# Nanobody variants against a Sander lucioperca cystatin domain-containing protein

The target was the cystatin domain-containing protein of Sander lucioperca: MYYVPATEEIQEICDQVKPQVEKKTGKYYVEFIANEYRRQYGADGINYLIKVHVAETDYIHVEVLQDLKEKVSLINVKEHQTKQSLIVPF

The starting nanobody, numbered sequentially along its chain, was: EVQLVESGGGLVQPGGSLTLSCAASGFTFIPNYMAWYRQAPGKKRELVAGISDGGLTQYMDSVKGRFTISRDNAKNSVYLQMNSLRAEDTAVYYCAAIYYDGGDSFAYWGQGTLVTVSS

Folding the sequences together gives this model.
Amino acid sequence: MYYVPATEEIQEICDQVKPQVEKKTGKYYVEFIANEYRRQYGADGINYLIKVHVAETDYIHVEVLQDLKEKVSLINVKEHQTKQSLIVPF
Amino acid sequence: EVQLVESGGGLVQPGGSLTLSCAASGFTFIPNYMAWYRQAPGKKRELVAGISDGGLTQYMDSVKGRFTISRDNAKNSVYLQMNSLRAEDTAVYYCAAIYYDGGDSFAYWGQGTLVTVSS
Repeated sequence: MYYVPATEEIQEICDQVKPQVEKKTGKYYVEFIANEYRRQYGADGINYLIKVHVAETDYIHVEVLQDLKEKVSLINVKEHQTKQSLIVPF
Repeated sequence: EVQLVESGGGLVQPGGSLTLSCAASGFTFIPNYMAWYRQAPGKKRELVAGISDGGLTQYMDSVKGRFTISRDNAKNSVYLQMNSLRAEDTAVYYCAAIYYDGGDSFAYWGQGTLVTVSS
């Protein structure tokens, strides 16, 4: 609204797409900790927007699709976010 | 029924200004987030600016210092003041309202208003 803290399930989703995020951004992340999330149900599955802590003051937003077969894939990444950045469609 | 109606688009010269307005109706409560997105021909839609129900704002880098988003929660309206307009700002601008229910999100979109920046 609200802060919706990430759960173990959300962290597992982040871990699955971490290699795709690293390929897209060209960076290697020692820290990759889901902080908060939102989800939207649709015909193609569940779309997640996740705020991921990657360094002391640095956050990224990761958009992930979990399809109807529960396969998880990276849709988009928005870099250079802060702890206070809102998780919204981009 | 939720409706978002944009207005204020038009043709303007480079360096000019426009104010976009979006009125949201049919909500029984204040949207948690309202935003302006834009889509130029052949390009993906992109977030231009957004504002939370508590007044927290976000801007894409290329519009910082030129565009200002504001909202009137009593009217469920959101505004975009666009100054120092450039040709690359030409796009259809879409108003969006986002409602959260716990971790679930629901987005509502307007039909768009065209902004053309040309000599």

All structures here were computed, so every effect on binding is a prediction rather than a measurement.

Design 1. The starting nanobody was the first template, the best design so far, and received asparagine in place of Asp104. This CDR3 aspartate had formed a salt bridge with the target's Arg39. The variant was expected to bind more weakly than the template. Asn104 could not be placed reliably in the model, but losing the negative charge opposite the arginine was a plausible cause. Asp104 stayed.

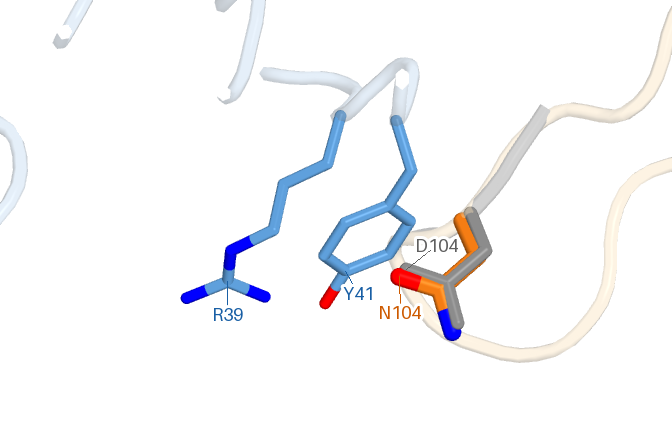
Asparagine (orange) in place of Asp104 (gray), with target residues Arg39 and Tyr41 (blue). The close-ups each come from a single predicted structure, whose polar contacts are dashed; some don't hold up in repeat predictions, and the text doesn't count them.

Design 2. Proline went in place of Gly103, a CDR3 residue whose backbone hydrogen-bonded to that of the target's Arg39. Here the mutation raised predicted binding greatly. Pro103 kept the hydrogen bond and also packed against the target's Tyr37 and Arg39. Glycine is flexible and has no side chain, so the gain probably came from added contact and a more restrained loop. This design became the template.

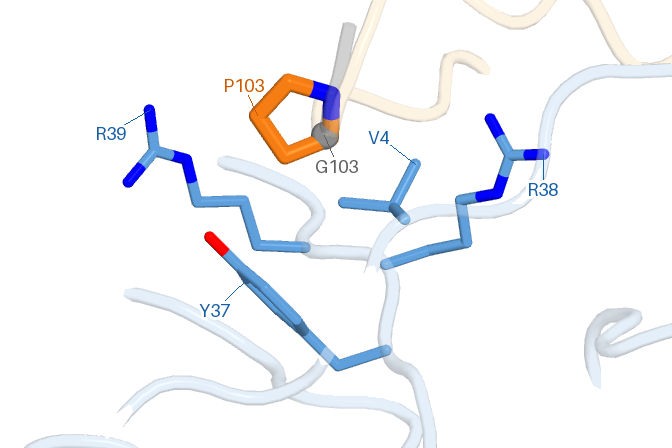
Proline in place of Gly103, with target residues Val4, Tyr37, Arg38 and Arg39.

Design 3. In CDR1, serine was put in place of Asn32, which rested against the target's Met1. When introduced into the template, it had no clear effect on modelled binding. The shorter serine only grazed Met1, suggesting that this contact contributed little. Asn32 was retained.

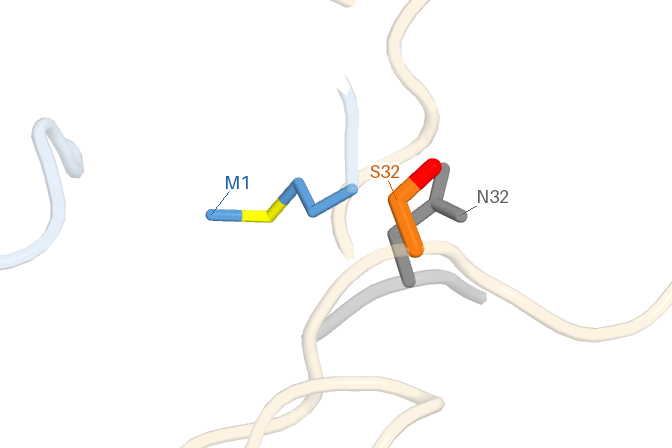
Serine in place of Asn32, with the target's Met1.

Design 4. Glutamate went in place of Tyr100 in CDR3. The tyrosine lay against the target's Met1 and Arg38 and hydrogen-bonded to the backbone of its Ile87. For this variant, predicted binding was far weaker than the template's. Glu100 still touched Met1 and Arg38 and formed a salt bridge with the latter, while the binder's Asp53 gained a hydrogen bond to the Met1 backbone. However, the bond to Ile87 disappeared, as did one from the binder's Gly102 backbone to Arg38. A charge pair apparently could not replace the ring's shape and the hydroxyl's reach, and Tyr100 stayed.

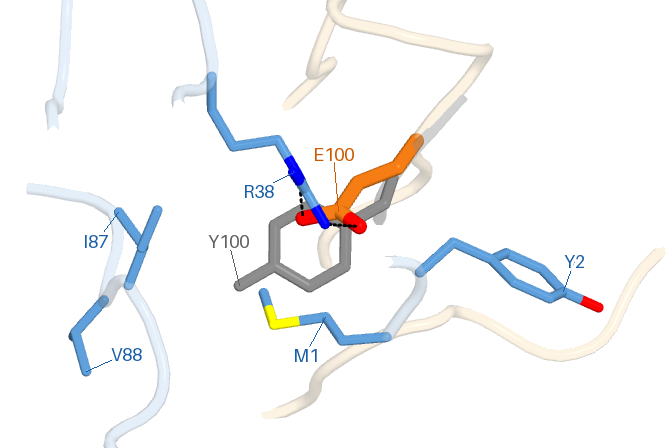
Glutamate in place of Tyr100, with target residues Met1, Tyr2, Arg38, Ile87 and Val88.

Design 5. Leucine was tried in place of Ser105, a CDR3 residue sharing a backbone hydrogen bond with the target's Arg39. Here the mutation strengthened computed binding. Leu105 preserved that bond and added packing against the target's Arg38, Gln40 and Pro89. Arginine and glutamine have hydrocarbon stems beneath their polar tips, and with proline these likely offered a good surface for a larger nonpolar side chain. The mutation was carried forward.

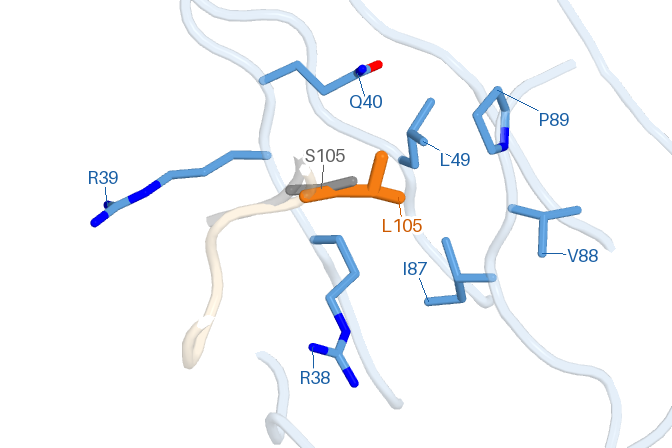
Leucine in place of Ser105, with target residues Arg38, Arg39, Gln40, Leu49, Ile87, Val88 and Pro89.

Design 6. In CDR1, valine went in place of Tyr33, which sat against the target's Leu86 and Val88. Introduced into this binder, it improved predicted binding to the target. Val33 kept both contacts, and the binder's Leu47 and Ile98 now reached Val88 too. The binder's Gln58 gained a hydrogen bond to the Leu86 backbone, and its Lys44 no longer lay near the like-charged Lys24 of the target. The smaller side chain may have let the two surfaces settle together more closely. This design became the template.

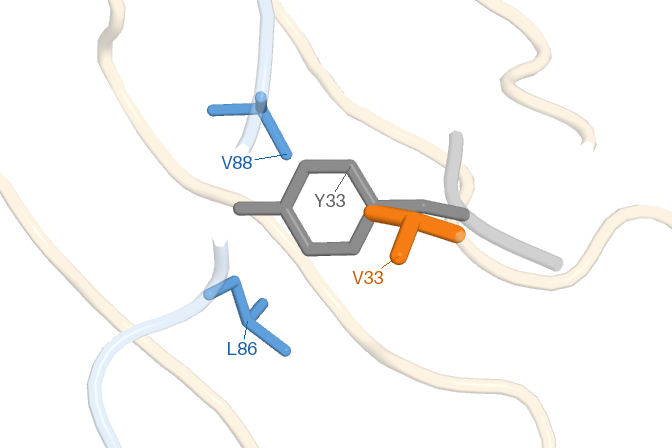
Valine in place of Tyr33, with target residues Leu86 and Val88.

Design 7. Aspartate was put in place of Asn32 in CDR1, which had no consistent target contact in this template. The variant was expected to bind on par with the template. Asp32 found no lasting partner either, so the added charge probably had little to act on. The template was unchanged.

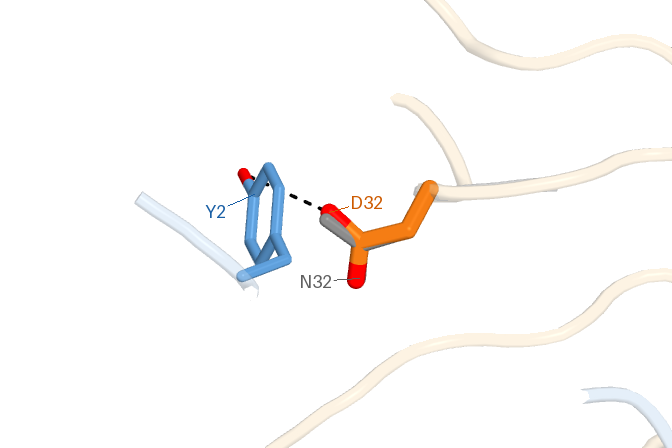
Aspartate in place of Asn32, with the target's Tyr2.

Design 8. Serine went in place of Asp101, a CDR3 residue with no stable hold on the target. Here the mutation kept modelled binding steady. Ser101 was equally unengaged, which suggested that this charge was dispensable even within the main binding loop. The mutation was not kept.

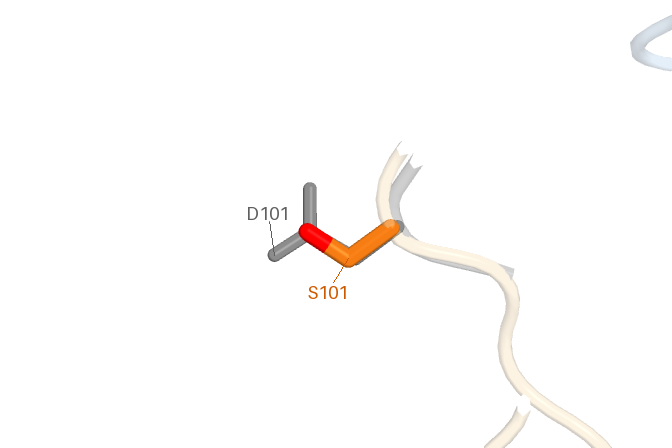
Serine in place of Asp101, with no target residue near enough to draw.

Design 9. In CDR2, asparagine was tried in place of Asp53, which made no persistent contact with the target. When introduced, it left predicted binding essentially unchanged. Asn53 made none either, presumably why removing the charge mattered little. Asp53 remained.

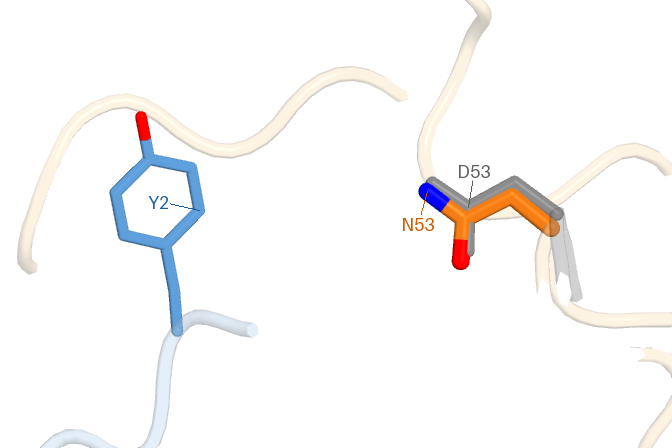
Asparagine in place of Asp53, with the target's Tyr2.

Design 10. Glutamate went in place of the same unengaged Asp53, keeping the charge but adding a methylene group. For this variant, expected binding was similar to the template's. The extra length brought no reliable contact with the target, and the template stood.

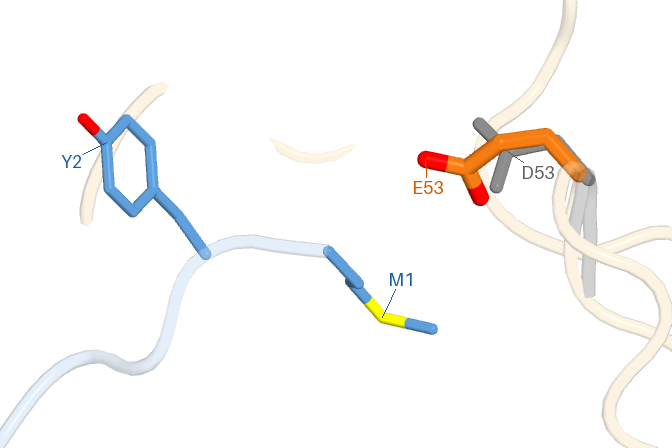
Glutamate in place of Asp53, with target residues Met1 and Tyr2.

Design 11. Alanine was put in place of Pro103 in CDR3, which touched the target's Tyr37 and Arg39 and shared a backbone hydrogen bond with Arg39. Here computed binding held about level. Ala103 lost the packing against Arg39 but retained the hydrogen bond and the Tyr37 contact. The proline ring therefore seemed unnecessary: a small residue that reached Tyr37 and was less flexible than glycine may have been enough. The template kept Pro103.

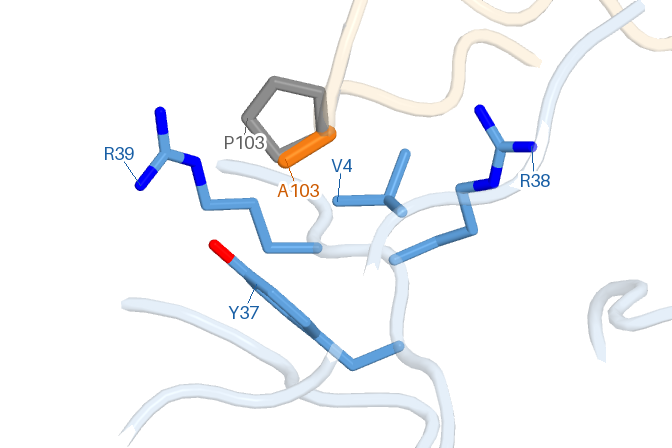
Alanine in place of Pro103, with target residues Val4, Tyr37, Arg38 and Arg39.

Design 12. In CDR2, tyrosine went in place of Leu56, which only brushed the target's Gln84 and Leu86. In this binder, the mutation made no appreciable difference to predicted binding. Tyr56 did lie more fully against both residues, so the contacts did not explain the unchanged result. Leu56 stayed.

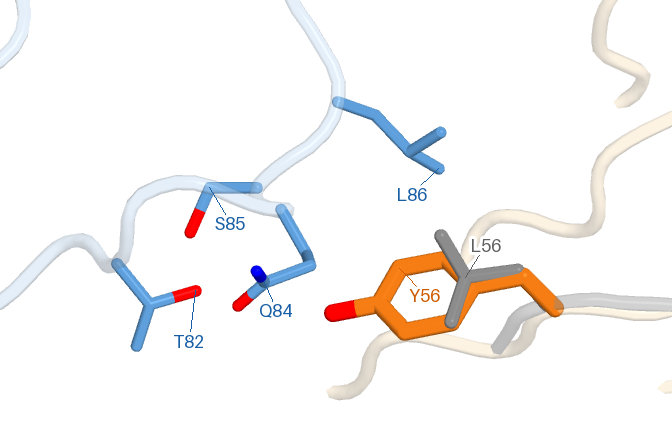
Tyrosine in place of Leu56, with target residues Thr82, Gln84, Ser85 and Leu86.

Design 13. Alanine was tried in place of Gly50, a CDR2 residue in marginal contact with the target's Leu86. The variant was expected to bind about as well as the template. Ala50 also only skimmed Leu86, while the binder's Val33 lost its contact with the target's Val88. The added methyl group seemed tolerated without offering a net benefit, and it was not adopted.

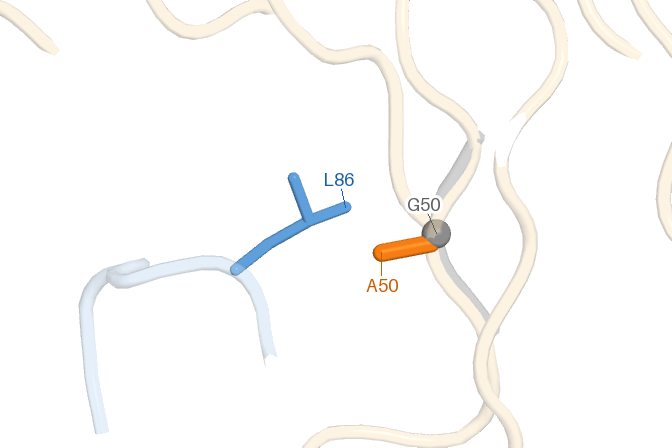
Alanine in place of Gly50, with the target's Leu86.

Design 14. Valine went in place of Ile51 in CDR2, which scarcely reached the target's Leu86. Here the mutation kept predicted binding much the same. Val51 was just as peripheral, so the missing carbon had probably done little at the interface. Ile51 was retained.

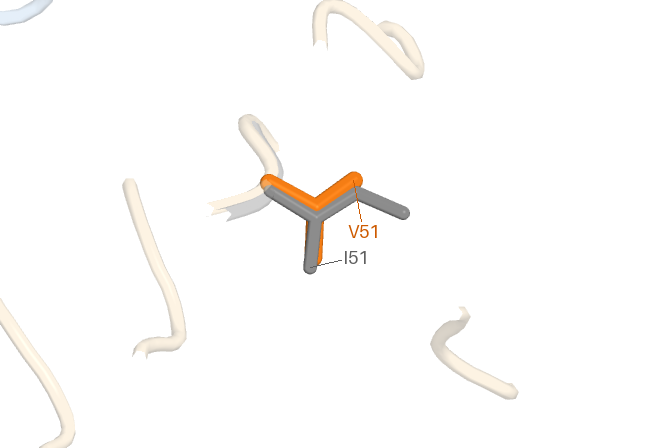
Valine in place of Ile51, with no target residue near enough to draw.

Design 15. Isoleucine was put in place of Asp53 in CDR2, still without a regular partner on the target. Once introduced, it had no evident effect on modelled binding. Ile53 gained no stable contact. Acidic, amide and hydrophobic residues had all fared alike here, consistent with a position outside the working interface. The template was unchanged.

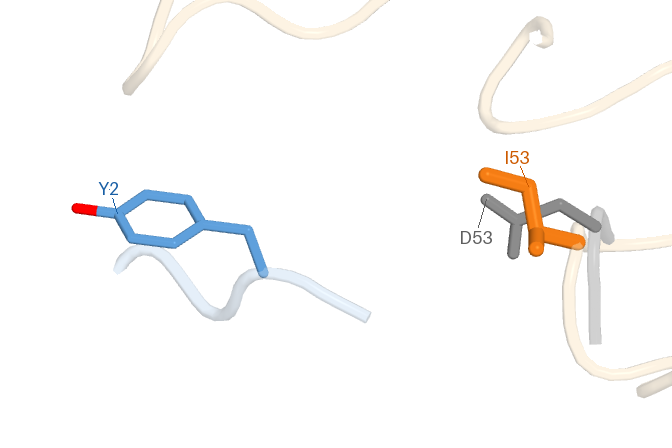
Isoleucine in place of Asp53, with the target's Tyr2.

Design 16. Threonine went in place of Leu105 in CDR3, which nestled against the target's Arg38, Gln40 and Pro89 and shared a backbone hydrogen bond with its Arg39. For this variant, predicted binding was weaker than the template's. Thr105 kept that bond and the Gln40 contact, and added another hydrogen bond to the Arg39 backbone. It lost the packing against Arg38 and Pro89, however, and the binder's Trp109 also parted from Pro89. As with serine, a small polar side chain apparently could not match leucine's nonpolar coverage. Leu105 stayed.

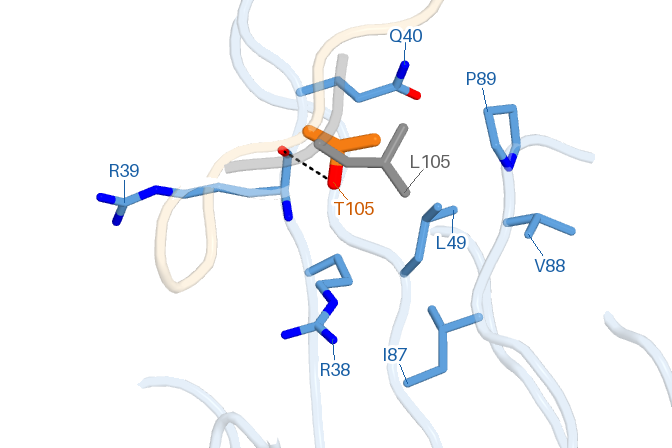
Threonine in place of Leu105, with target residues Arg38, Arg39, Gln40, Leu49, Ile87, Val88 and Pro89.

Design 6 was the best overall, with valine in place of Tyr33, proline in place of Gly103 and leucine in place of Ser105. It was predicted to bind far better than the starting nanobody, and its interface was modelled with confidence.

Its sequence was: EVQLVESGGGLVQPGGSLTLSCAASGFTFIPNVMAWYRQAPGKKRELVAGISDGGLTQYMDSVKGRFTISRDNAKNSVYLQMNSLRAEDTAVYYCAAIYYDGPDLFAYWGQGTLVTVSS

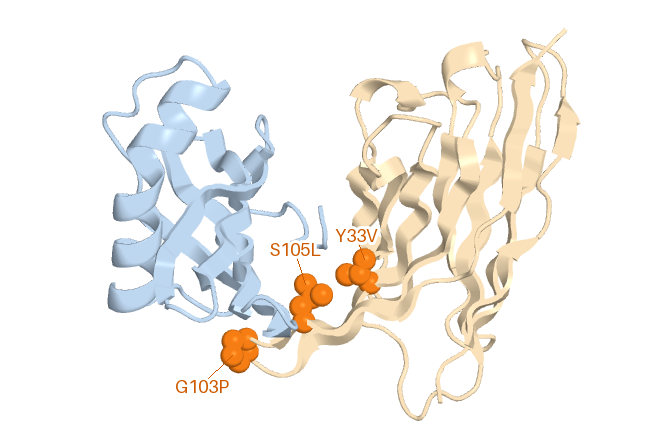
The whole final complex, with the target pale blue, the binder pale orange and the side chains that differ from the start as orange spheres.

The predictions favored a binder that engaged two stretches of the target, the strand from Tyr37 to Gln40 and the loop from Ser85 to Pro89. Along the strand, binder positions 103 and 105 made backbone hydrogen bonds to the target's Arg39. The preferred side chains were proline or alanine at 103, negatively charged aspartate at 104 and nonpolar leucine at 105, with tyrosine at 100 linking both stretches.

Against the target's loop, compact valine was favored at binder position 33, supported by the binder's Tyr37, Leu47, Gln58, Ile98 and Trp109, none of which was varied. The mutations tried at binder positions 32, 50, 51, 53, 56 and 101 made little difference. The predictions argued against bulky tyrosine at 33, glutamate at 100, glycine at 103, neutral asparagine at 104 and small polar residues at 105, even where such a choice brought a new salt bridge or hydrogen bond.